A tyrosine on a helix, with nonpolar residues beside it and basic side chains on either flank, marked the site addressed on the target, an excisionase-family DNA binding domain protein from Caulobacter. All structures and effects reported here were computed rather than measured.

Target sequence: MTSKSDTPTSADRLAYRVREAAQVLAISRSRFYQLVAEGEIRVLKAGARTLVRHSELVAYLDRLEENAAAEHGMRPRRACRR

Starting minibinder: SNEPFAGFDEDMLEFVEDMIRALLRDGYSDETIINIIERVLRQMTEGNFEEYYRAAMELFRRIRRERA

A model of the two together, with the target as the first chain:
């Protein structure tokens, strides 16, 4: 009887469409495009589709967690560094 | 000059349009939007960047007129 759930996060997805990727990250599409422009998330062209690999989203989230925990108070934009 | 959409496939056109509309809706300045378009297209296109960039600028101009 359990056909629906509020948290459908256990899927073994390899890729997402842009709209789906932004939803999974809980951000707006404009913010998502900014992240792509900044090189934080890579968008692939697979035939006639633009897709985002699951690994890209995981890597972004990992960096987000690291920034929140380790480098939070140090640098406004250490990316200019290298 | 030829059509600004020469070489654009359906997927890239839809992608660029969605990007422009999302950025405009959130109130980004023209300068910021143009910068974002350029950086994204450089990542996704090699060898065809200038064609995609010209098409994107034309699409941007058209969408802006729709909103005004």
């Amino acid at each position: 009887m359990t056909s629906k759930s509020d948290t459908p996060t256990s899927a073994d997805r390899l890729a997402y469409r842009v709209r789906e990727a932004a939803q999974v990250l809980a951000i707006s599409r404009s913010r998502f495009y900014q992240l792509v422009a900044e090189g934080e998330i890579r968008v692939l062209k697979a035939g006639a589709r633009t897709l985002v690999r699951h690994s890209e989203l995981v890597a972004y989230l990992d960096r987000l967690e690291e920034n929140a925990a380790a480098e939070h108070g140090m640098r406004p934009r250490r990316a200019c560094r290298r | 000059s030829n059509e600004p959409f020469a070489g654009f496939d359906e997927d890239m056109l839809e992608f660029v349009e969605d990007m422009i509309r999302a950025l405009l809706r959130d109130g980004y300045s023209d300068e910021t939007i143009i910068n974002i378009i350029e950086r994204v297209l450089r990542q996704m296109t090699e060898g065809n960047f200038e064609e995609y960039y010209r098409a994107a600028m034309e699409l941007f101009r058209r969408i802006r007129r729709e909103r005004a």

Binder helix 1 lay across this tyrosine, Y33, with its F15 also touching target V18, V43 and T50. Binder helix 2 covered target V36 and A37. Substitutions were made in the working design, meaning the best binder so far, initially the starting sequence.

The substitution E to P at position 10 was predicted to be affinity-neutral. Neither residue, at the start of helix 1, made steady contact with the target.

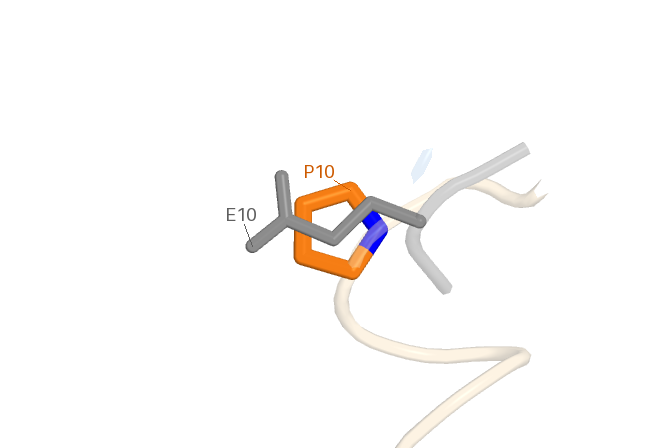
E to P at position 10, with the old side chain gray and the new orange; target residues, blue elsewhere, are too distant to appear. Only one of the repeated predictions is pictured each time, with dashes for its possible hydrogen bonds; only those that persist from model to model count as bonds in the text.

When Y to V at position 28 was introduced, binding was expected to stay about the same. This loop residue lost its hydrogen bond and most of its packing with target Q34, suggesting that both were dispensable.

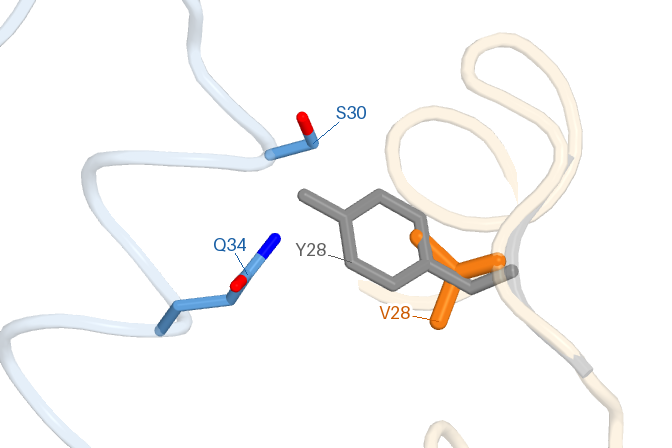
Y to V at position 28, beside target S30 and Q34.

A design combining D to Q at position 11, M to L at 12, F to M at 15 and M to R at 44 was predicted to bind far worse. Binder M15 kept only target T50 of the ring's former partners, and binder D9 lost its salt bridge to target K45. New hydrogen bonds from binder R44 to target A48, R49 and T50 apparently did not compensate, although no substitution was isolated.

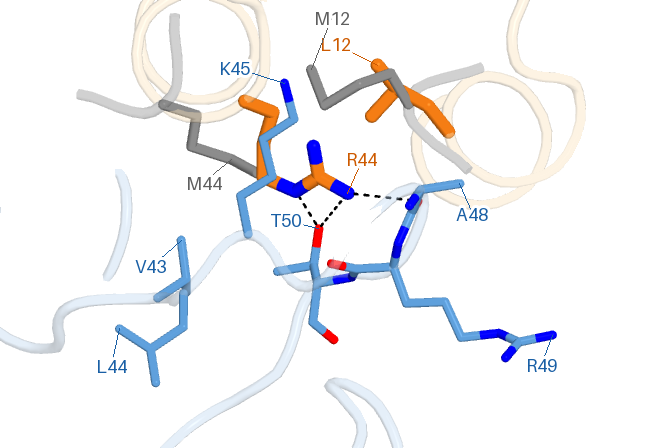
M to R at position 44 and M to L at 12, with target V43, K45, A48, R49 and T50.

With D to F at position 26, modelled binding weakened. The ring still rested against target S30 but could not hydrogen-bond to it as aspartate had, a likely reason for the loss.

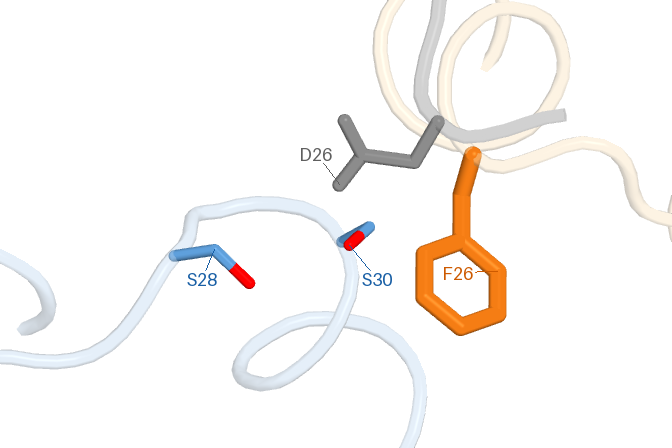
D to F at position 26, near target S28 and S30.

Together, D to K at position 11, M to F at 19, L to A at 23 and Y to R at 28 greatly reduced predicted affinity. The binder could not be placed reliably, so contacts offered no explanation. Added positive charge may have suited this basic site poorly.

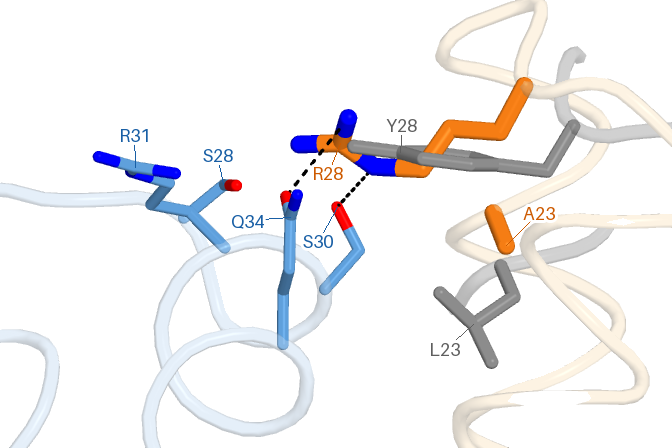
Y to R at position 28 and L to A at 23, with target S28, S30, R31 and Q34.

On introducing Y to K at position 28, binding was expected to change little. Lysine only grazed target S30 and Q34, while binder D18 gained a salt bridge to target R19. The tyrosine's hydrogen bond again seemed inessential.

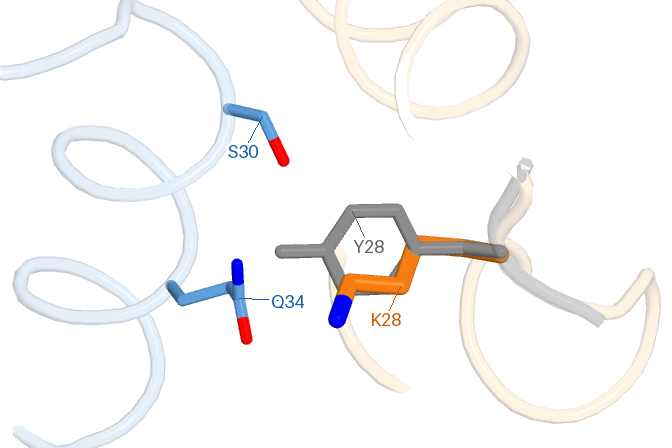
Y to K at position 28, beside target S30 and Q34.

Against the working design, Q to M at position 43 was computed to bind worse. Packing against target V36 and A37 replaced a hydrogen bond to the V36 backbone, suggesting that this helix 2 position needed a donor.

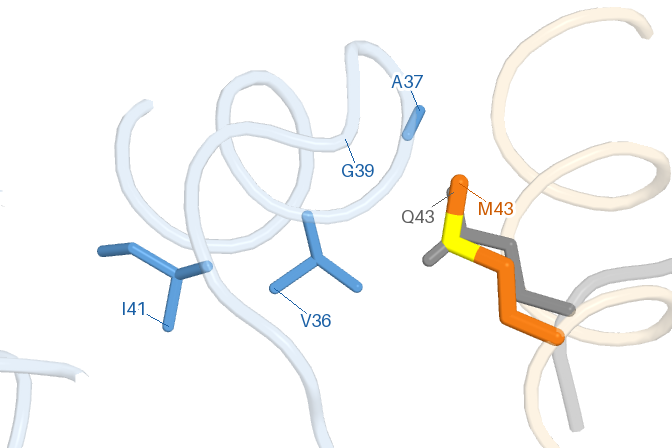
Q to M at position 43, with target V36, A37 and G39.

With D to I at position 9, F to E at 15, A to E at 22 and Y to M at 28, predicted binding weakened. Binder E22 gained a salt bridge to target R29, but position 9 lost its own to target K45. Binder E15 hydrogen-bonded to target T50 and no longer touched V18, Y33 or V43, plausibly a poor exchange for aromatic packing.

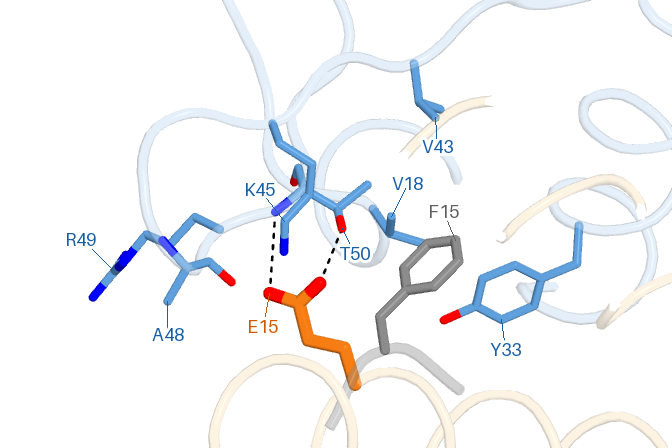
F to E at position 15, with target V18, Y33, V43, R49 and T50.

The combination of A to M at position 22, R to M at 39, V to Y at 40 and M to E at 44 was predicted to be strongly affinity-reducing. The first three kept or extended their contacts, whereas binder E44 lost target V43 and T50. A carboxylate may have been unsuitable there, though added bulk elsewhere could also have contributed.

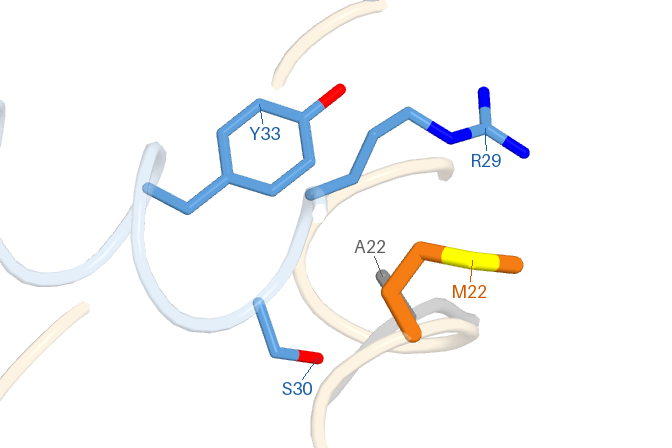
A to M at position 22, with target R29, S30 and Y33.

When E to P at position 10, M to E at 12, R to D at 25 and Q to R at 43 were introduced, binding was expected to improve, and this became the working design. Binder E12 took over the salt bridge to target K45 from binder D9, and D25 removed a positive charge near target R29. Binder R43 hydrogen-bonded to the backbone of both target V36 and A37. The proline had been neutral alone, so the gain probably arose among the other three.

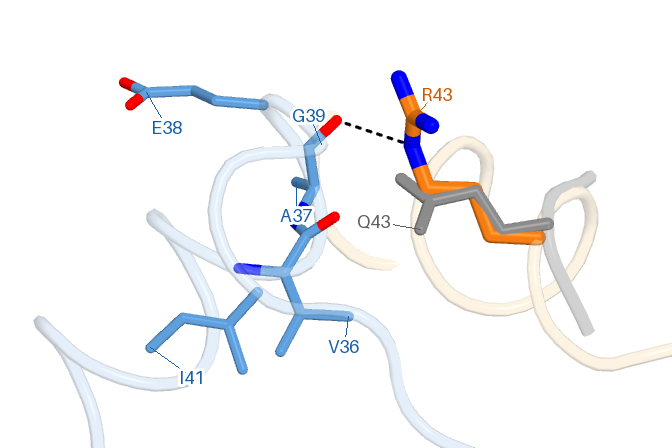
Q to R at position 43, with target V36, A37, E38 and G39.

Compared with this working design, D to Q at position 18 was judged equivalent in predicted binding. A salt bridge to target R29 and a hydrogen bond to Y33 gave way to glancing contacts, so neither appeared essential.

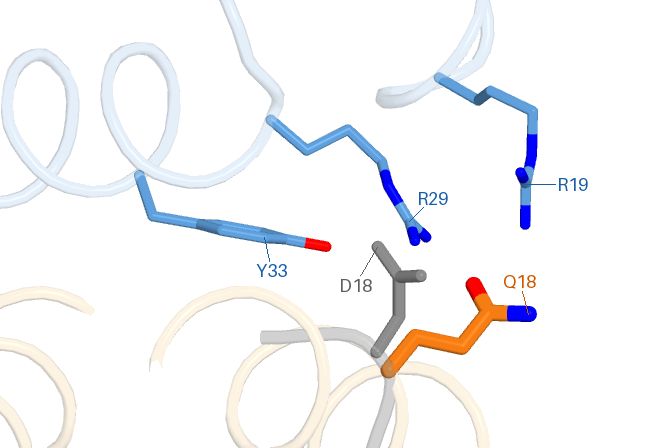
D to Q at position 18, with target R19, R29 and Y33.

With D to Q at position 11, D to E at 18, L to D at 23 and R to H at 39, modelled binding weakened sharply. The binder shifted, and its E18 paired with target K45 in place of R29. Salt bridges from binder positions 11 and 12 to target R49 and K45 disappeared, but the rearrangement obscured individual effects.

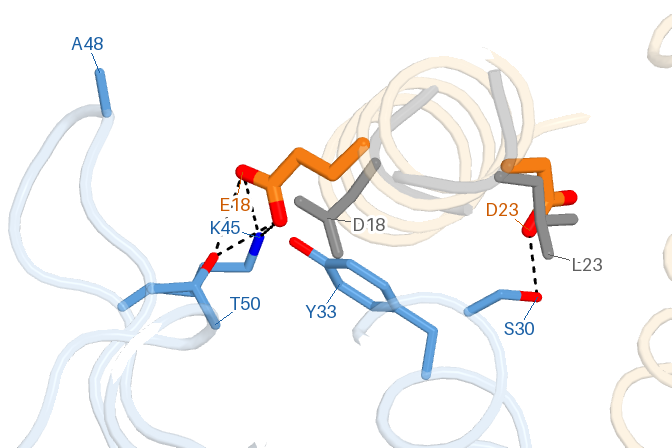
D to E at position 18 and L to D at 23, with target S30, Y33 and K45 and the old binder overlaid on the new pose.

Jointly, L to F at position 23, E to D at 31, I to E at 36 and R to N at 43 caused a large drop in computed affinity. Binder N43 retained the backbone hydrogen bonds, and D31 made no steady contact. Likelier causes were binder E36, which gave up nonpolar packing against target Y33, or the bulkier F23 against target S30, Y33 and Q34.

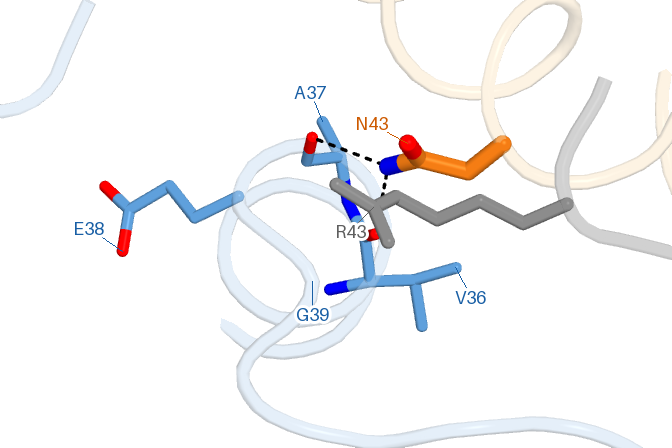
R to N at position 43, with target V36, A37, E38 and G39.

Once D to L at position 18 was introduced, binding was expected to weaken. Leucine lost target R29 and only brushed Y33. Glutamine had forfeited the salt bridge without penalty, so the cost probably came from placing a nonpolar group in polar surroundings.

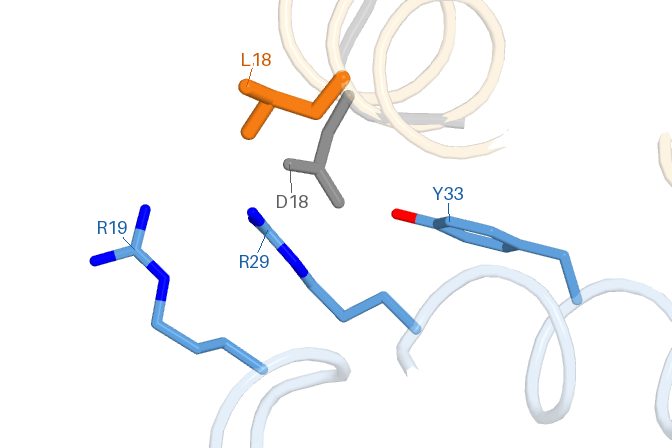
D to L at position 18, with target R19, R29 and Y33.

The design carrying F to L at position 15 was predicted to bind worse than the working design. Leucine retained target V18 and Y33 but not T50, and binder M44 lost target V43 and K45. The larger ring presumably filled this patch better.

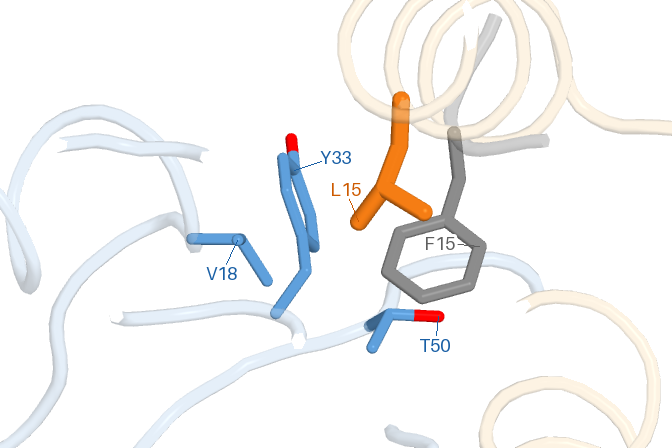
F to L at position 15, with target V18, Y33 and T50.

With F to D at position 15, D to P at 18, A to E at 22 and Y to S at 52, predicted binding fell steeply. No dependable model of the complex emerged. Losing the ring at binder position 15 and placing proline within helix 1 were both plausible causes.

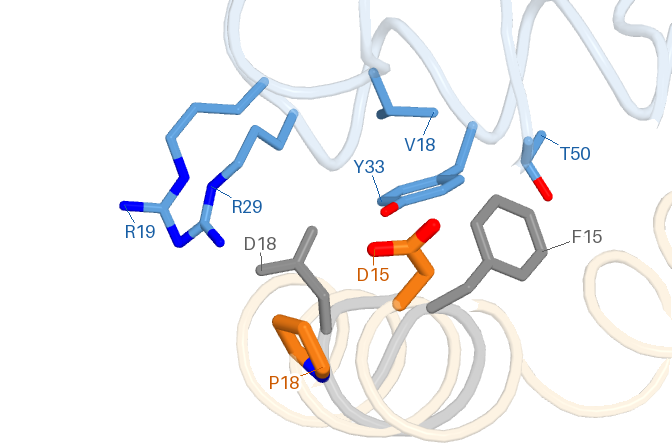
F to D at position 15 and D to P at 18, overlaid on the earlier pose with target V18, R19, R29, Y33 and T50.

The substitution M to I at position 44 was predicted to be affinity-enhancing and was retained. Isoleucine kept target K45 but lost V43 and T50, while binder E12 and Y28 gained packing against target K45 and S30, respectively. These contacts did not clearly explain the improvement.

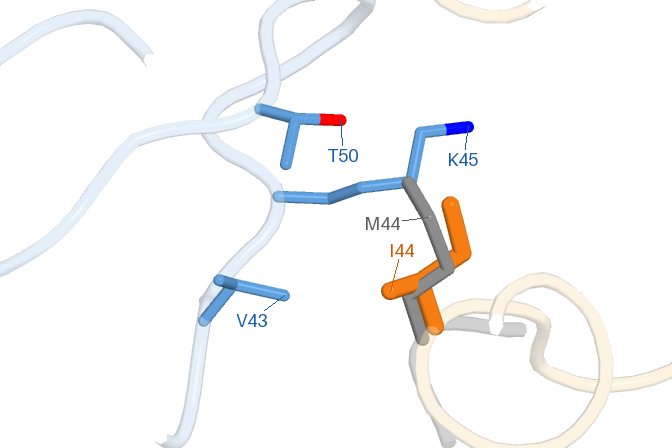
M to I at position 44, with target V43, K45 and T50.

This design, carrying P10, E12, D25, R43 and I44, was the best overall. Its interface was modelled with confidence, and it was predicted to bind far better than the starting minibinder.

Final sequence: SNEPFAGFDPDELEFVEDMIRALLDDGYSDETIINIIERVLRRITEGNFEEYYRAAMELFRRIRRERA

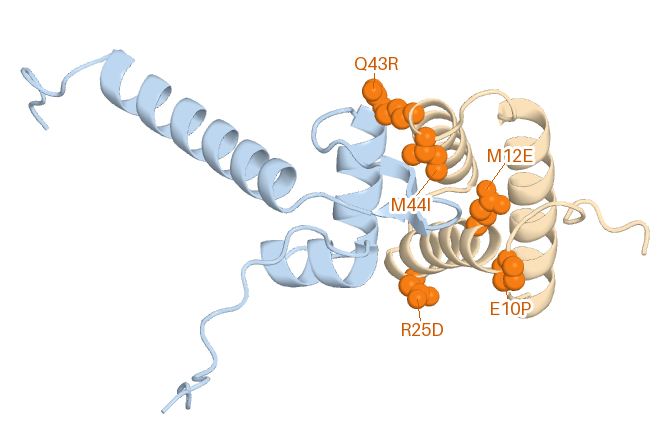
The final complex, with the target pale blue, the binder pale orange and side chains differing from the start as orange spheres.

The predictions favored a binder with phenylalanine at position 15 against target V18, Y33 and T50, a hydrogen-bonding residue at 26 for target S30, and a donor at 43 for the backbone of target V36 and A37. They preferred isoleucine to methionine at binder position 44 and a polar residue to leucine at 18, while positions 10 and 28 tolerated the changes tried. Evidence from combined substitutions alone supported acidic residues at 11 and 12 facing target R49 and K45, no positive charge at 25, and a nonpolar residue at 36. The main things to avoid were replacing the ring at 15, putting nonpolar side chains at 18, 26 or 43 and, less certainly, introducing charge at 23, 36 or 44.